Side chains at the interface of a minibinder and a tail assembly chaperone

A proline in a loop of the target, a tail assembly chaperone from unclassified Caudoviricetes, marks one end of the binding site. From there the site crosses several strands to a helix whose nonpolar face is bordered by charged residues.

Target sequence: MTENVALPANELTVTVTEDDIREGKKNSPLSCPIALAIRHSGPNVEHACVGREDVSVEWAPPTRASVRPRGEYRMPKEASEFIHRVDNGLAVEPFEFTMTLQPEVDEPVERIVDSILKIEAAKATKATGKGA

Starting binder, 71 residues: MSKKEKSILELLLSDSPFPGISKETYKEGLKELLKEGEKKYSNSSKRELERWIMRVKNRIKRKLYKRLFNQ

Predicted complex (target, then binder):
């Protein structure tokens, strides 16, 4: 059914397999074992970006015109410890965990957005000869 | 350019530019994000730097879209 394309679930259960551990890369939010495992954990997961304590997950949109579903998740301590071990080259074992949807963190990006628009305005000012 | 810097730059430039902002301006504005990330996370892991970059980049895109198209 086309209507079963994922919306952000409140909880997502992730199974990290031996294959994920073997193929995953350390120090990689996009390609570590947990990132690979998330892509395998639900239908139409297109991307996962895994931090130390949280994850951004994106799903394929249900139609070309639909908004791409996104969710921000908090990982339990055992998943964070797994990531620490992977990133430090320590041994890890397959395991399963559940992560919980959380409100999006508002990153204060106005300064960067203003900088981008200021650069564009400065180019226009330079071209017209208008100062400052 | 170091392998770390190339990897971060590839993440920063992976998307198409927005309509109404030139490619050059978008690329230059994202250079500021890279500099801030390197400064802020100089002693942090590559994972934490890239994670922060990706979150900030996605938020920037959404806000630029809003500012340029009024909603």
């Amino acid at each position: 059914m086309t209507e079963n394309v994922a919306l952000p679930a409140n909880e997502l259960t992730v199974t990290v397999t031996e294959d994920d551990i073997r193929e995953g890369k350390k120090n990689s939010p996009l390609s570590c074992p947990i990132a690979l495992a998330i892509r395998h954990s639900g239908p139409n997961v297109e991307h996962a970006c895994v931090g130390r304590e949280d994850v951004s997950v994106e799903w394929a949109p249900p139609t070309r015109a639909s908004v791409r579903p996104r969710g921000e998740y908090r990982m339990p301590k055992e998943a964070s410890e797994f990531i620490h071990r992977v990133d430090n080259g320590l041994a890890v074992e397959p395991f399963e965990f559940t992560m919980t949807l959380q409100p999006e963190v508002d990153e204060p990006v106005e300064r960067i957005v203003d900088s981008i628009l200021k650069i564009e305005a400065a180019k226009a000012t330079k071209a017209t000869g208008k100062g400052a | 350019m170091s392998k770390k810097e190339k990897s971060i730059l590839e993440l920063l430039l992976s998307d198409s530019p927005f309509p109404g902002i030139s490619k050059e301006t978008y690329k230059e504005g994202l250079k500021e994000l890279l500099k801030e990330g390197e400064k802020k996370y100089s002693n942090s892991s590559k994972r934490e730097l890239e994670r922060w970059i990706m979150r900030v980049k996605n938020r920037i895109k959404r806000k630029l879209y809003k500012r340029l198209f009024n909603q």

Every effect described here rests on a computed assessment of a predicted interface, so neither structures nor outcomes are measured. Each mutant is made from, and compared with, the template: the best design so far, initially the starting binder. All replacements are in the binder.

Do R to E at position 47 and E to D at position 48 impair binding to the target?

Prediction: Yes, binding is greatly impaired. In the template, R47 of the third helix lies against target N27 and P29, hydrogen-bonds to the V50 backbone and forms a salt bridge with D87. Binder E48 touches target R52. The mutant cannot be placed reliably. An acid facing target D87 is a plausible cause, though neither replacement is isolated.

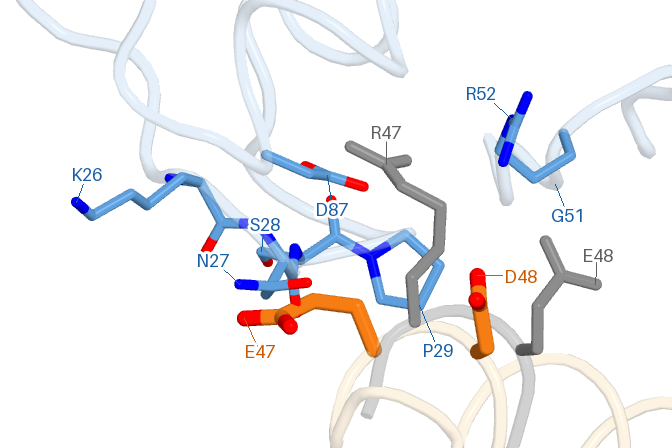
R to E at position 47 and E to D at position 48, overlaid on the template pose, with old side chains gray, new ones orange, and target residues including P29, R52 and D87 blue. Only one of the repeated predictions is pictured each time, with dashes for its possible hydrogen bonds; the text counts only contacts that most of the models share.

True or false: R to D at position 47 with R to H at position 62 would cost the binder some of its binding.

Prediction: True, much binding is lost. Again no dependable pose emerges. Both arginines pair with target acids in the template, R47 with D87 and R62 with E104. A short, negative aspartate probably supplies neither the reach nor the charge of R47.

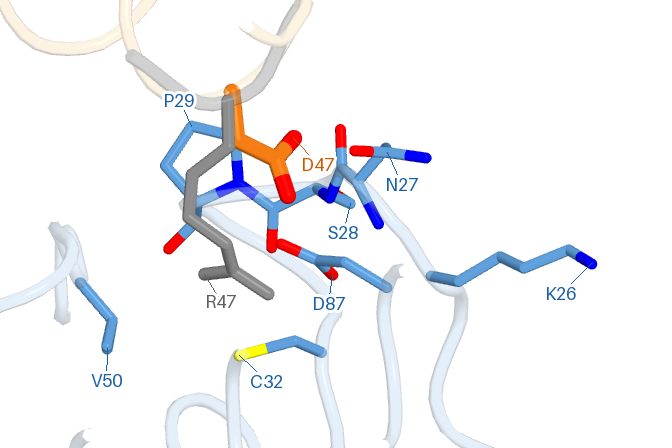
R to D at position 47, overlaid on the template pose, with target P29, V50 and D87.

Will L to I at position 11 and K to E at position 63 let the binder engage the target more strongly?

Prediction: Yes, more strongly. In the first helix, I11 rests on target L30, which leucine only grazes. In the third, E63 keeps target V113 but gives up the lysine's contact with V109 and salt bridge to E110. Better packing at position 11 may outweigh those losses. Both replacements enter the template.

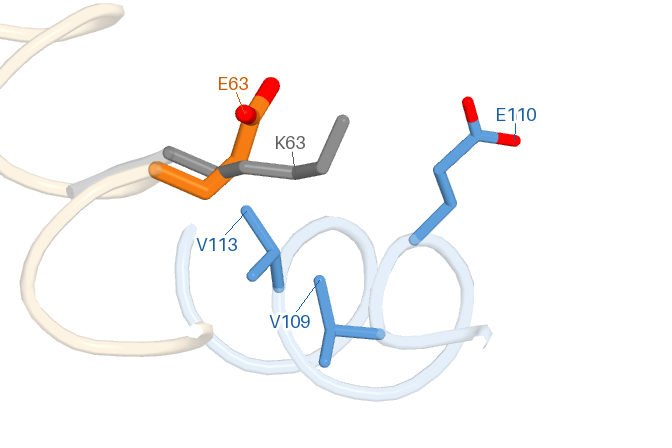
K to E at position 63, with target V109, E110 and V113.

Would a mutant with E to K at position 50, W to R at position 52 and M to K at position 54 be preferred over the template?

Prediction: No, the template binds better. Binder R52 pairs with target D106 and E107, replacing the tryptophan's hydrogen bond to E107. However, the lysines abandon target P29 and C49, the pose shifts, and binder R47 loses its bond to the target V50 backbone. The new charge pairs apparently fail to compensate.

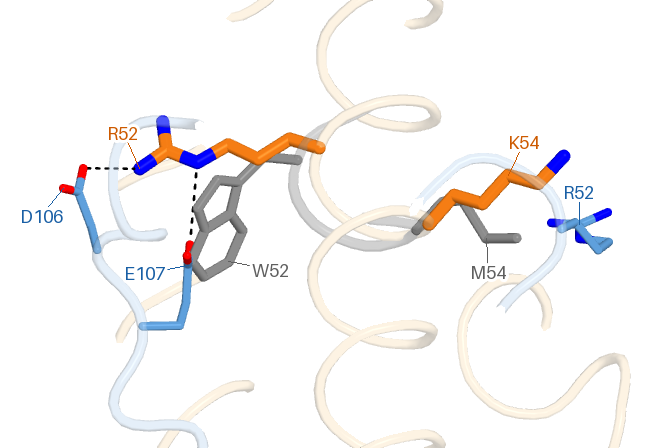
W to R at position 52 and M to K at position 54, with the template overlaid on the new pose and target R52, D106 and E107.

Do R to Q at position 47, E to M at position 48 and Y to W at position 65 impair binding?

Prediction: Yes, severely. No trustworthy placement is found. Neutral side chains cannot reproduce the salt bridges from binder R47 to target D87 and from binder E48 to target R52. Binder Y65 has no lasting contact to lose, making it the less likely culprit.

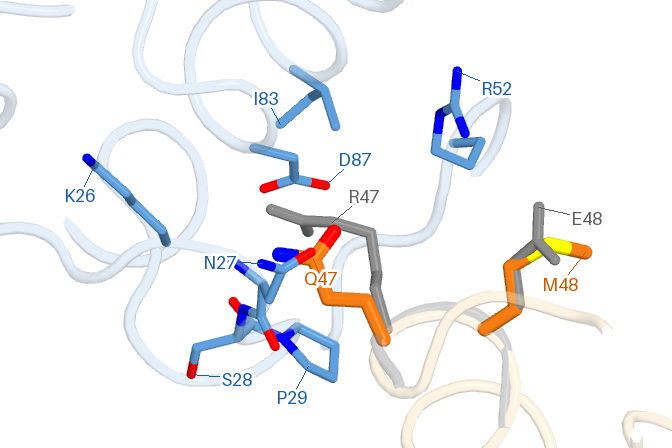
R to Q at position 47 and E to M at position 48, overlaid on the template pose, with target R52, I83 and D87.

True or false: S to P at position 22, E to V at position 24 and R to H at position 59 would cost some binding.

Prediction: True, binding is lost. Binder loop residue S22 hydrogen-bonds to target E120 and K123; proline, lacking both hydroxyl and backbone NH, merely touches E120. Position 24 loses a faint contact with target K123. Binder H59 meets target E107 and V109 but lacks the arginine's salt bridges to E104 and D106. Either loss of polar bonds could matter.

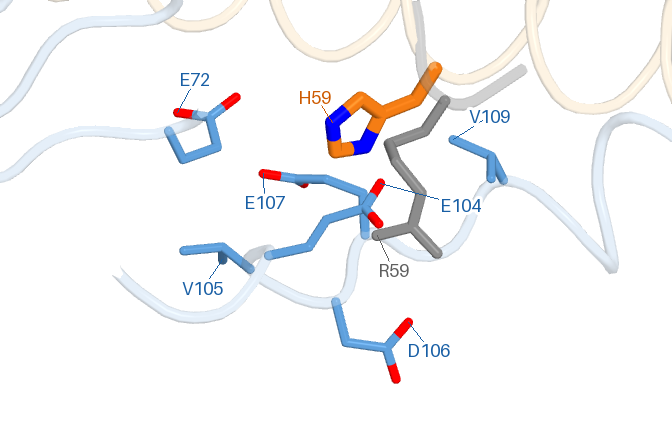
R to H at position 59, with target E104, D106, E107 and V109.

Will E to K at position 36 and R to K at position 62 strengthen engagement of the target?

Prediction: No, it weakens. Binder K62 preserves the salt bridge to target E104, whereas K36, in the second helix, loses the one to target R111 and only brushes I112. Binder R55 also parts from target E107. The charge reversal at position 36 seems the likelier cause.

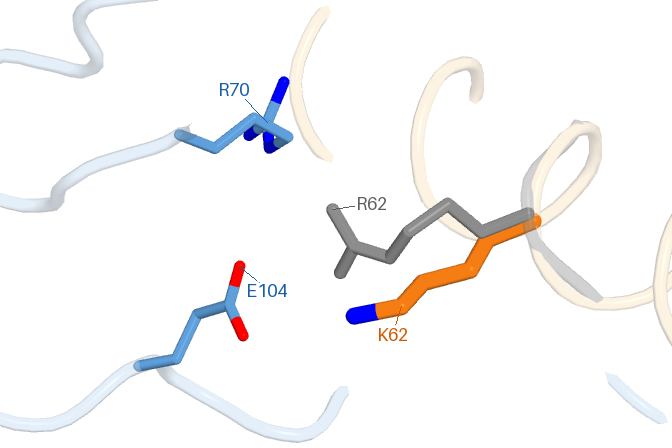
R to K at position 62, with target R70 and E104.

Would the mutant with Y to K at position 65 be preferred over the template?

Prediction: No; they bind about equally. Neither side chain holds a steady contact with the target, which probably explains why exchanging a ring for a charge matters so little. The template keeps tyrosine.

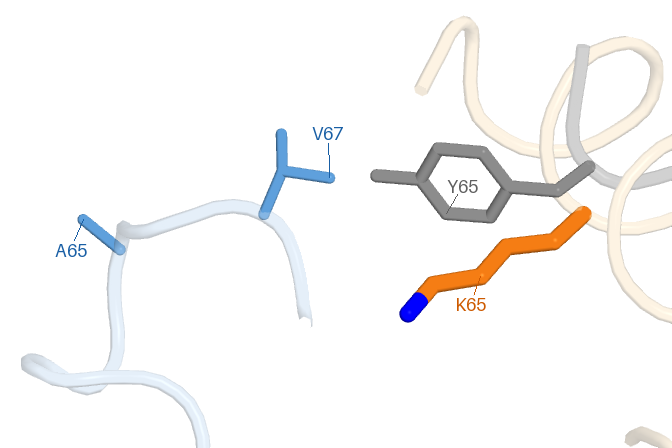
Y to K at position 65, with target A65 and V67.

Do E to L at position 32, E to P at position 48 and R to H at position 67 impair binding?

Prediction: Yes, greatly. The mutant has no reliable pose. In the template, E32 only skims the target, E48 pairs with target R52, and R67 lies across target V113 and L117 while pairing with D114. Histidine probably cannot do both jobs, and proline may distort the third helix.

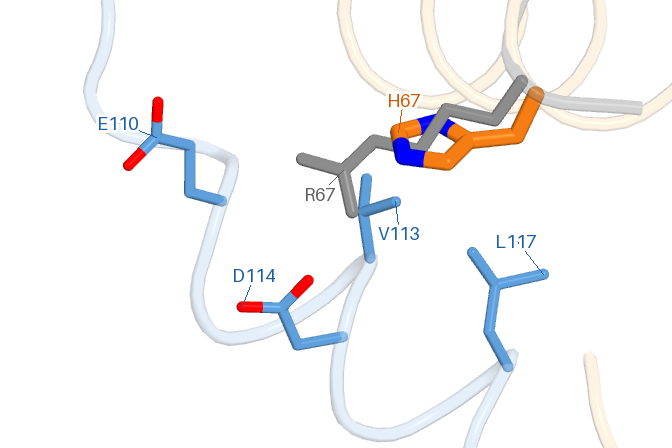
R to H at position 67, overlaid on the template pose, with target V113, D114 and L117.

True or false: R to F at position 51, R to S at position 62 and K to R at position 66 would cost some binding.

Prediction: False; it gains binding. Binder F51 gives up salt bridges to target D54 and E72 and lies against P29, C49, V50, G51 and D54, a largely uncharged patch that plausibly suits a flat ring. Binder S62 drops the bridge to target E104 but removes a positive charge near R70. Binder R66 reaches target V67, where lysine has no partner. All three replacements join the template.

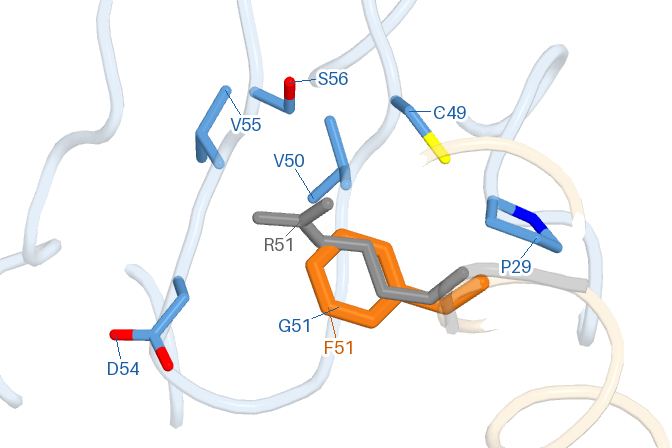
R to F at position 51, with target P29, C49, V50, G51 and D54.

Will V to Q at position 56 let the binder engage more strongly?

Prediction: No, far less strongly. Valine sits against target E107 and P108, while glutamine meets V109 instead. Its neighbours suffer too: binder F51 leaves target P29, binder W52 leaves target P108, and binder R55 loses its bridge to target E107. The longer, polar side chain seems to unsettle a close fit.

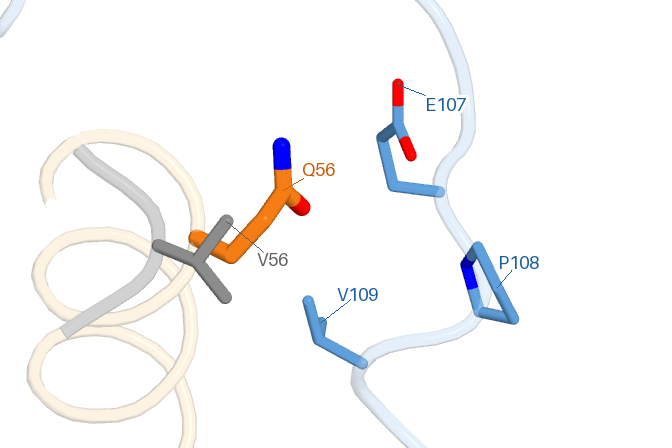
V to Q at position 56, with target E107, P108 and V109.

Would a mutant with S to Y at position 22, E to I at position 50 and W to P at position 52 be preferred?

Prediction: No, the template binds far better. Binder I50 retains target P29, but Y22 loses the hydrogen bonds to target E120 and K123, and binder P52 loses target P108. The binder shifts, and its I21 comes off target I116. Proline within the third helix may contribute to this displacement.

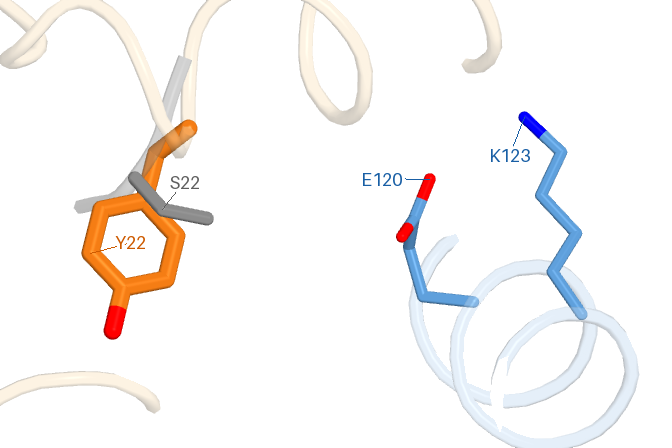
S to Y at position 22, with target E120 and K123.

Do R to S at position 47, F to L at position 51 and Y to R at position 65 impair binding?

Prediction: Yes, severely. None of the new side chains keeps a lasting contact, so the bridge to target D87 and the ring's packing both disappear. Binder E48 and E50 also lose target R52 and P29, respectively. The smaller residues at positions 47 and 51 probably leave this end of the helix unanchored.

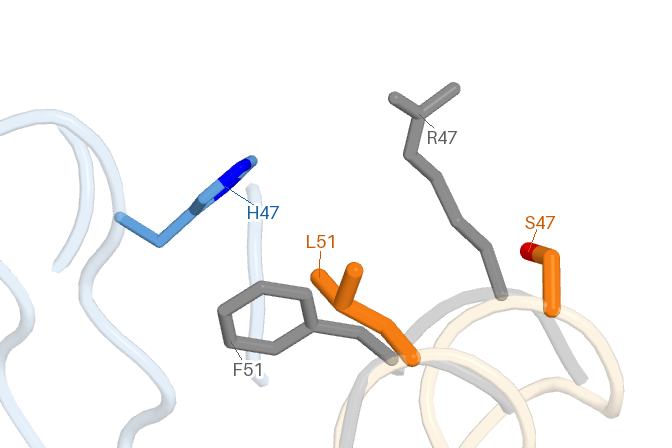
F to L at position 51 and R to S at position 47, with the template overlaid on the new pose and target H47.

True or false: P to D at position 17 would cost some binding.

Prediction: False; binding improves. Neither residue at this loop position steadily touches the target, so direct contacts do not explain the gain. Elsewhere, binder E32 meets target I112 and binder R47 hydrogen-bonds to the target G51 backbone, while binder V56 leaves target P108. The loop may act indirectly. D17 joins the template.

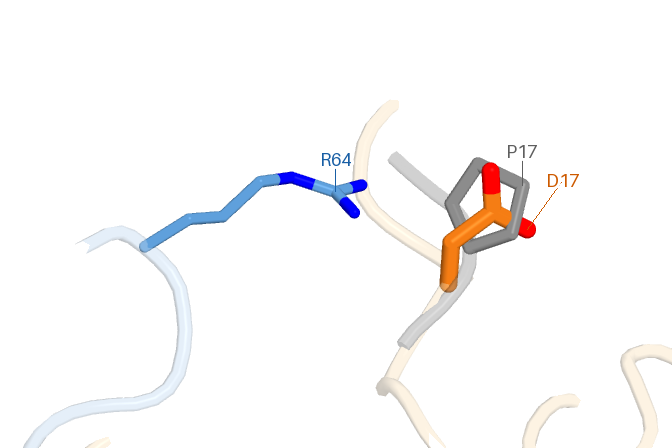
P to D at position 17, with target R64.

Will E to Y at position 32 let the binder engage more strongly?

Prediction: No, less strongly. Tyrosine keeps the contact with target I112 and adds a hydrogen bond to R111. Yet binder R47 loses its bond to target G51, and binder R59 its bridge to target E107. The local gain appears to carry a cost farther along the interface.

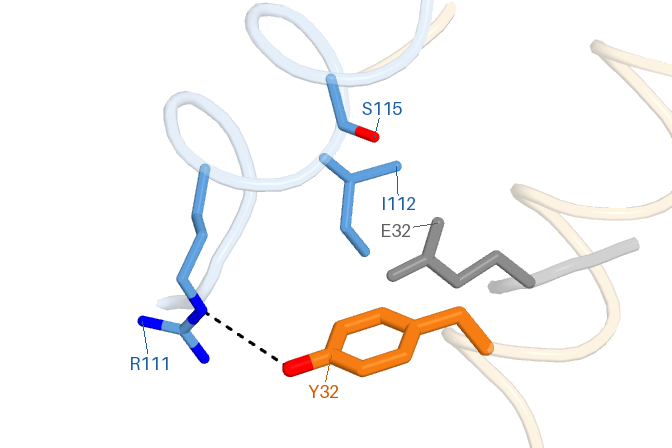
E to Y at position 32, with target R111, I112 and S115.

Would a mutant with W to Y at position 52, N to F at position 58 and Y to K at position 65 be preferred?

Prediction: No, the template binds much better. Binder Y52 scarcely reaches target P108, on which tryptophan rests. Position 58 trades target E58 for L30 and H47. Binder K65, harmless on an earlier template, now sits near the positive target R68. Lost packing and repulsion may both contribute.

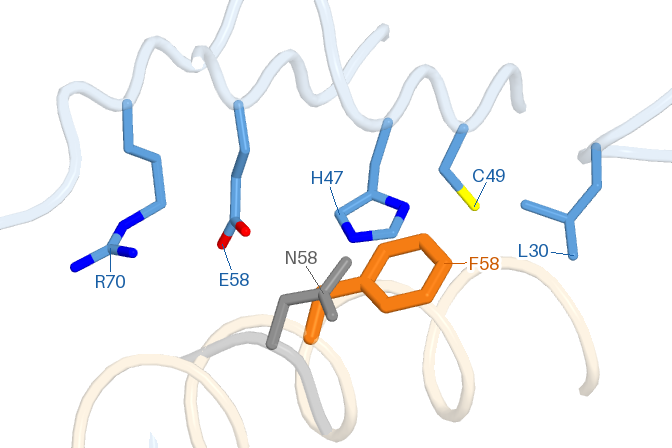
N to F at position 58, with target L30, H47 and E58.

Do F to I at position 18 and F to R at position 51 impair binding?

Prediction: Yes, greatly. Binder R51 keeps the ring's partners and restores salt bridges to target D54 and E72, although binder E32 loses target I112 and binder R47 its bond to target G51. These contacts hardly explain so large a drop. Loop position 18 has no steady contact either way, but its phenylalanine might support the binder's fold, so blame cannot be assigned.

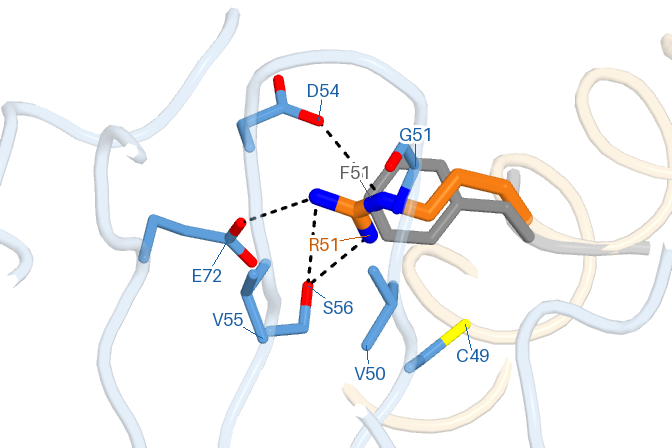
F to R at position 51, with target C49, D54, S56 and E72.

The best design overall carries I11, D17, F51, S62, E63 and R66. It is predicted to bind far better than the starting binder, with a confidently modelled interface.

Final sequence: MSKKEKSILEILLSDSDFPGISKETYKEGLKELLKEGEKKYSNSSKRELEFWIMRVKNRIKSELYRRLFNQ

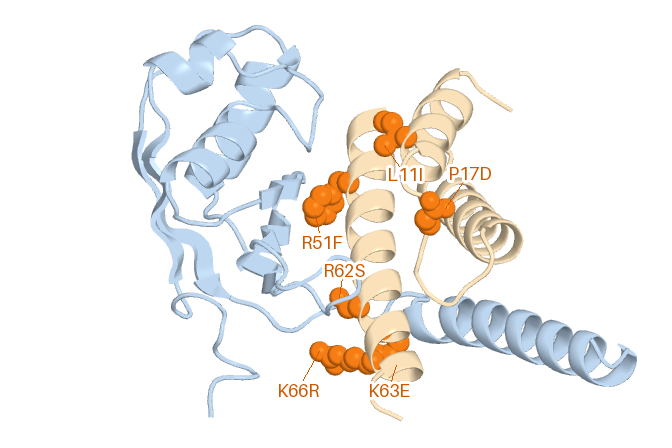
The final complex, with the target pale blue, the binder pale orange and side chains that differ from the start as orange spheres.

The predictions favor a binder whose third helix presents arginine at position 47 to target D87 and the nearby backbone, aromatic rings at positions 51 and 52 to target P29 and P108, and a compact valine at position 56. Binder R55, R59 and R67 meet target acids, while nonpolar I60, L64 and L68 cover the target helix from V109 to L117. Alongside, small hydroxyl side chains at positions 22 and 25 bond to target E120 and K123, and an acid at position 36 pairs with target R111. Aspartate is favored over proline at position 17.

Most of these preferences are inferred from contacts and combined replacements. With that caution, the predictions argue against removing binder R47, putting proline in the third helix, placing glutamine at position 56 or tyrosine at position 32, and adding salt bridges at the expense of existing packing.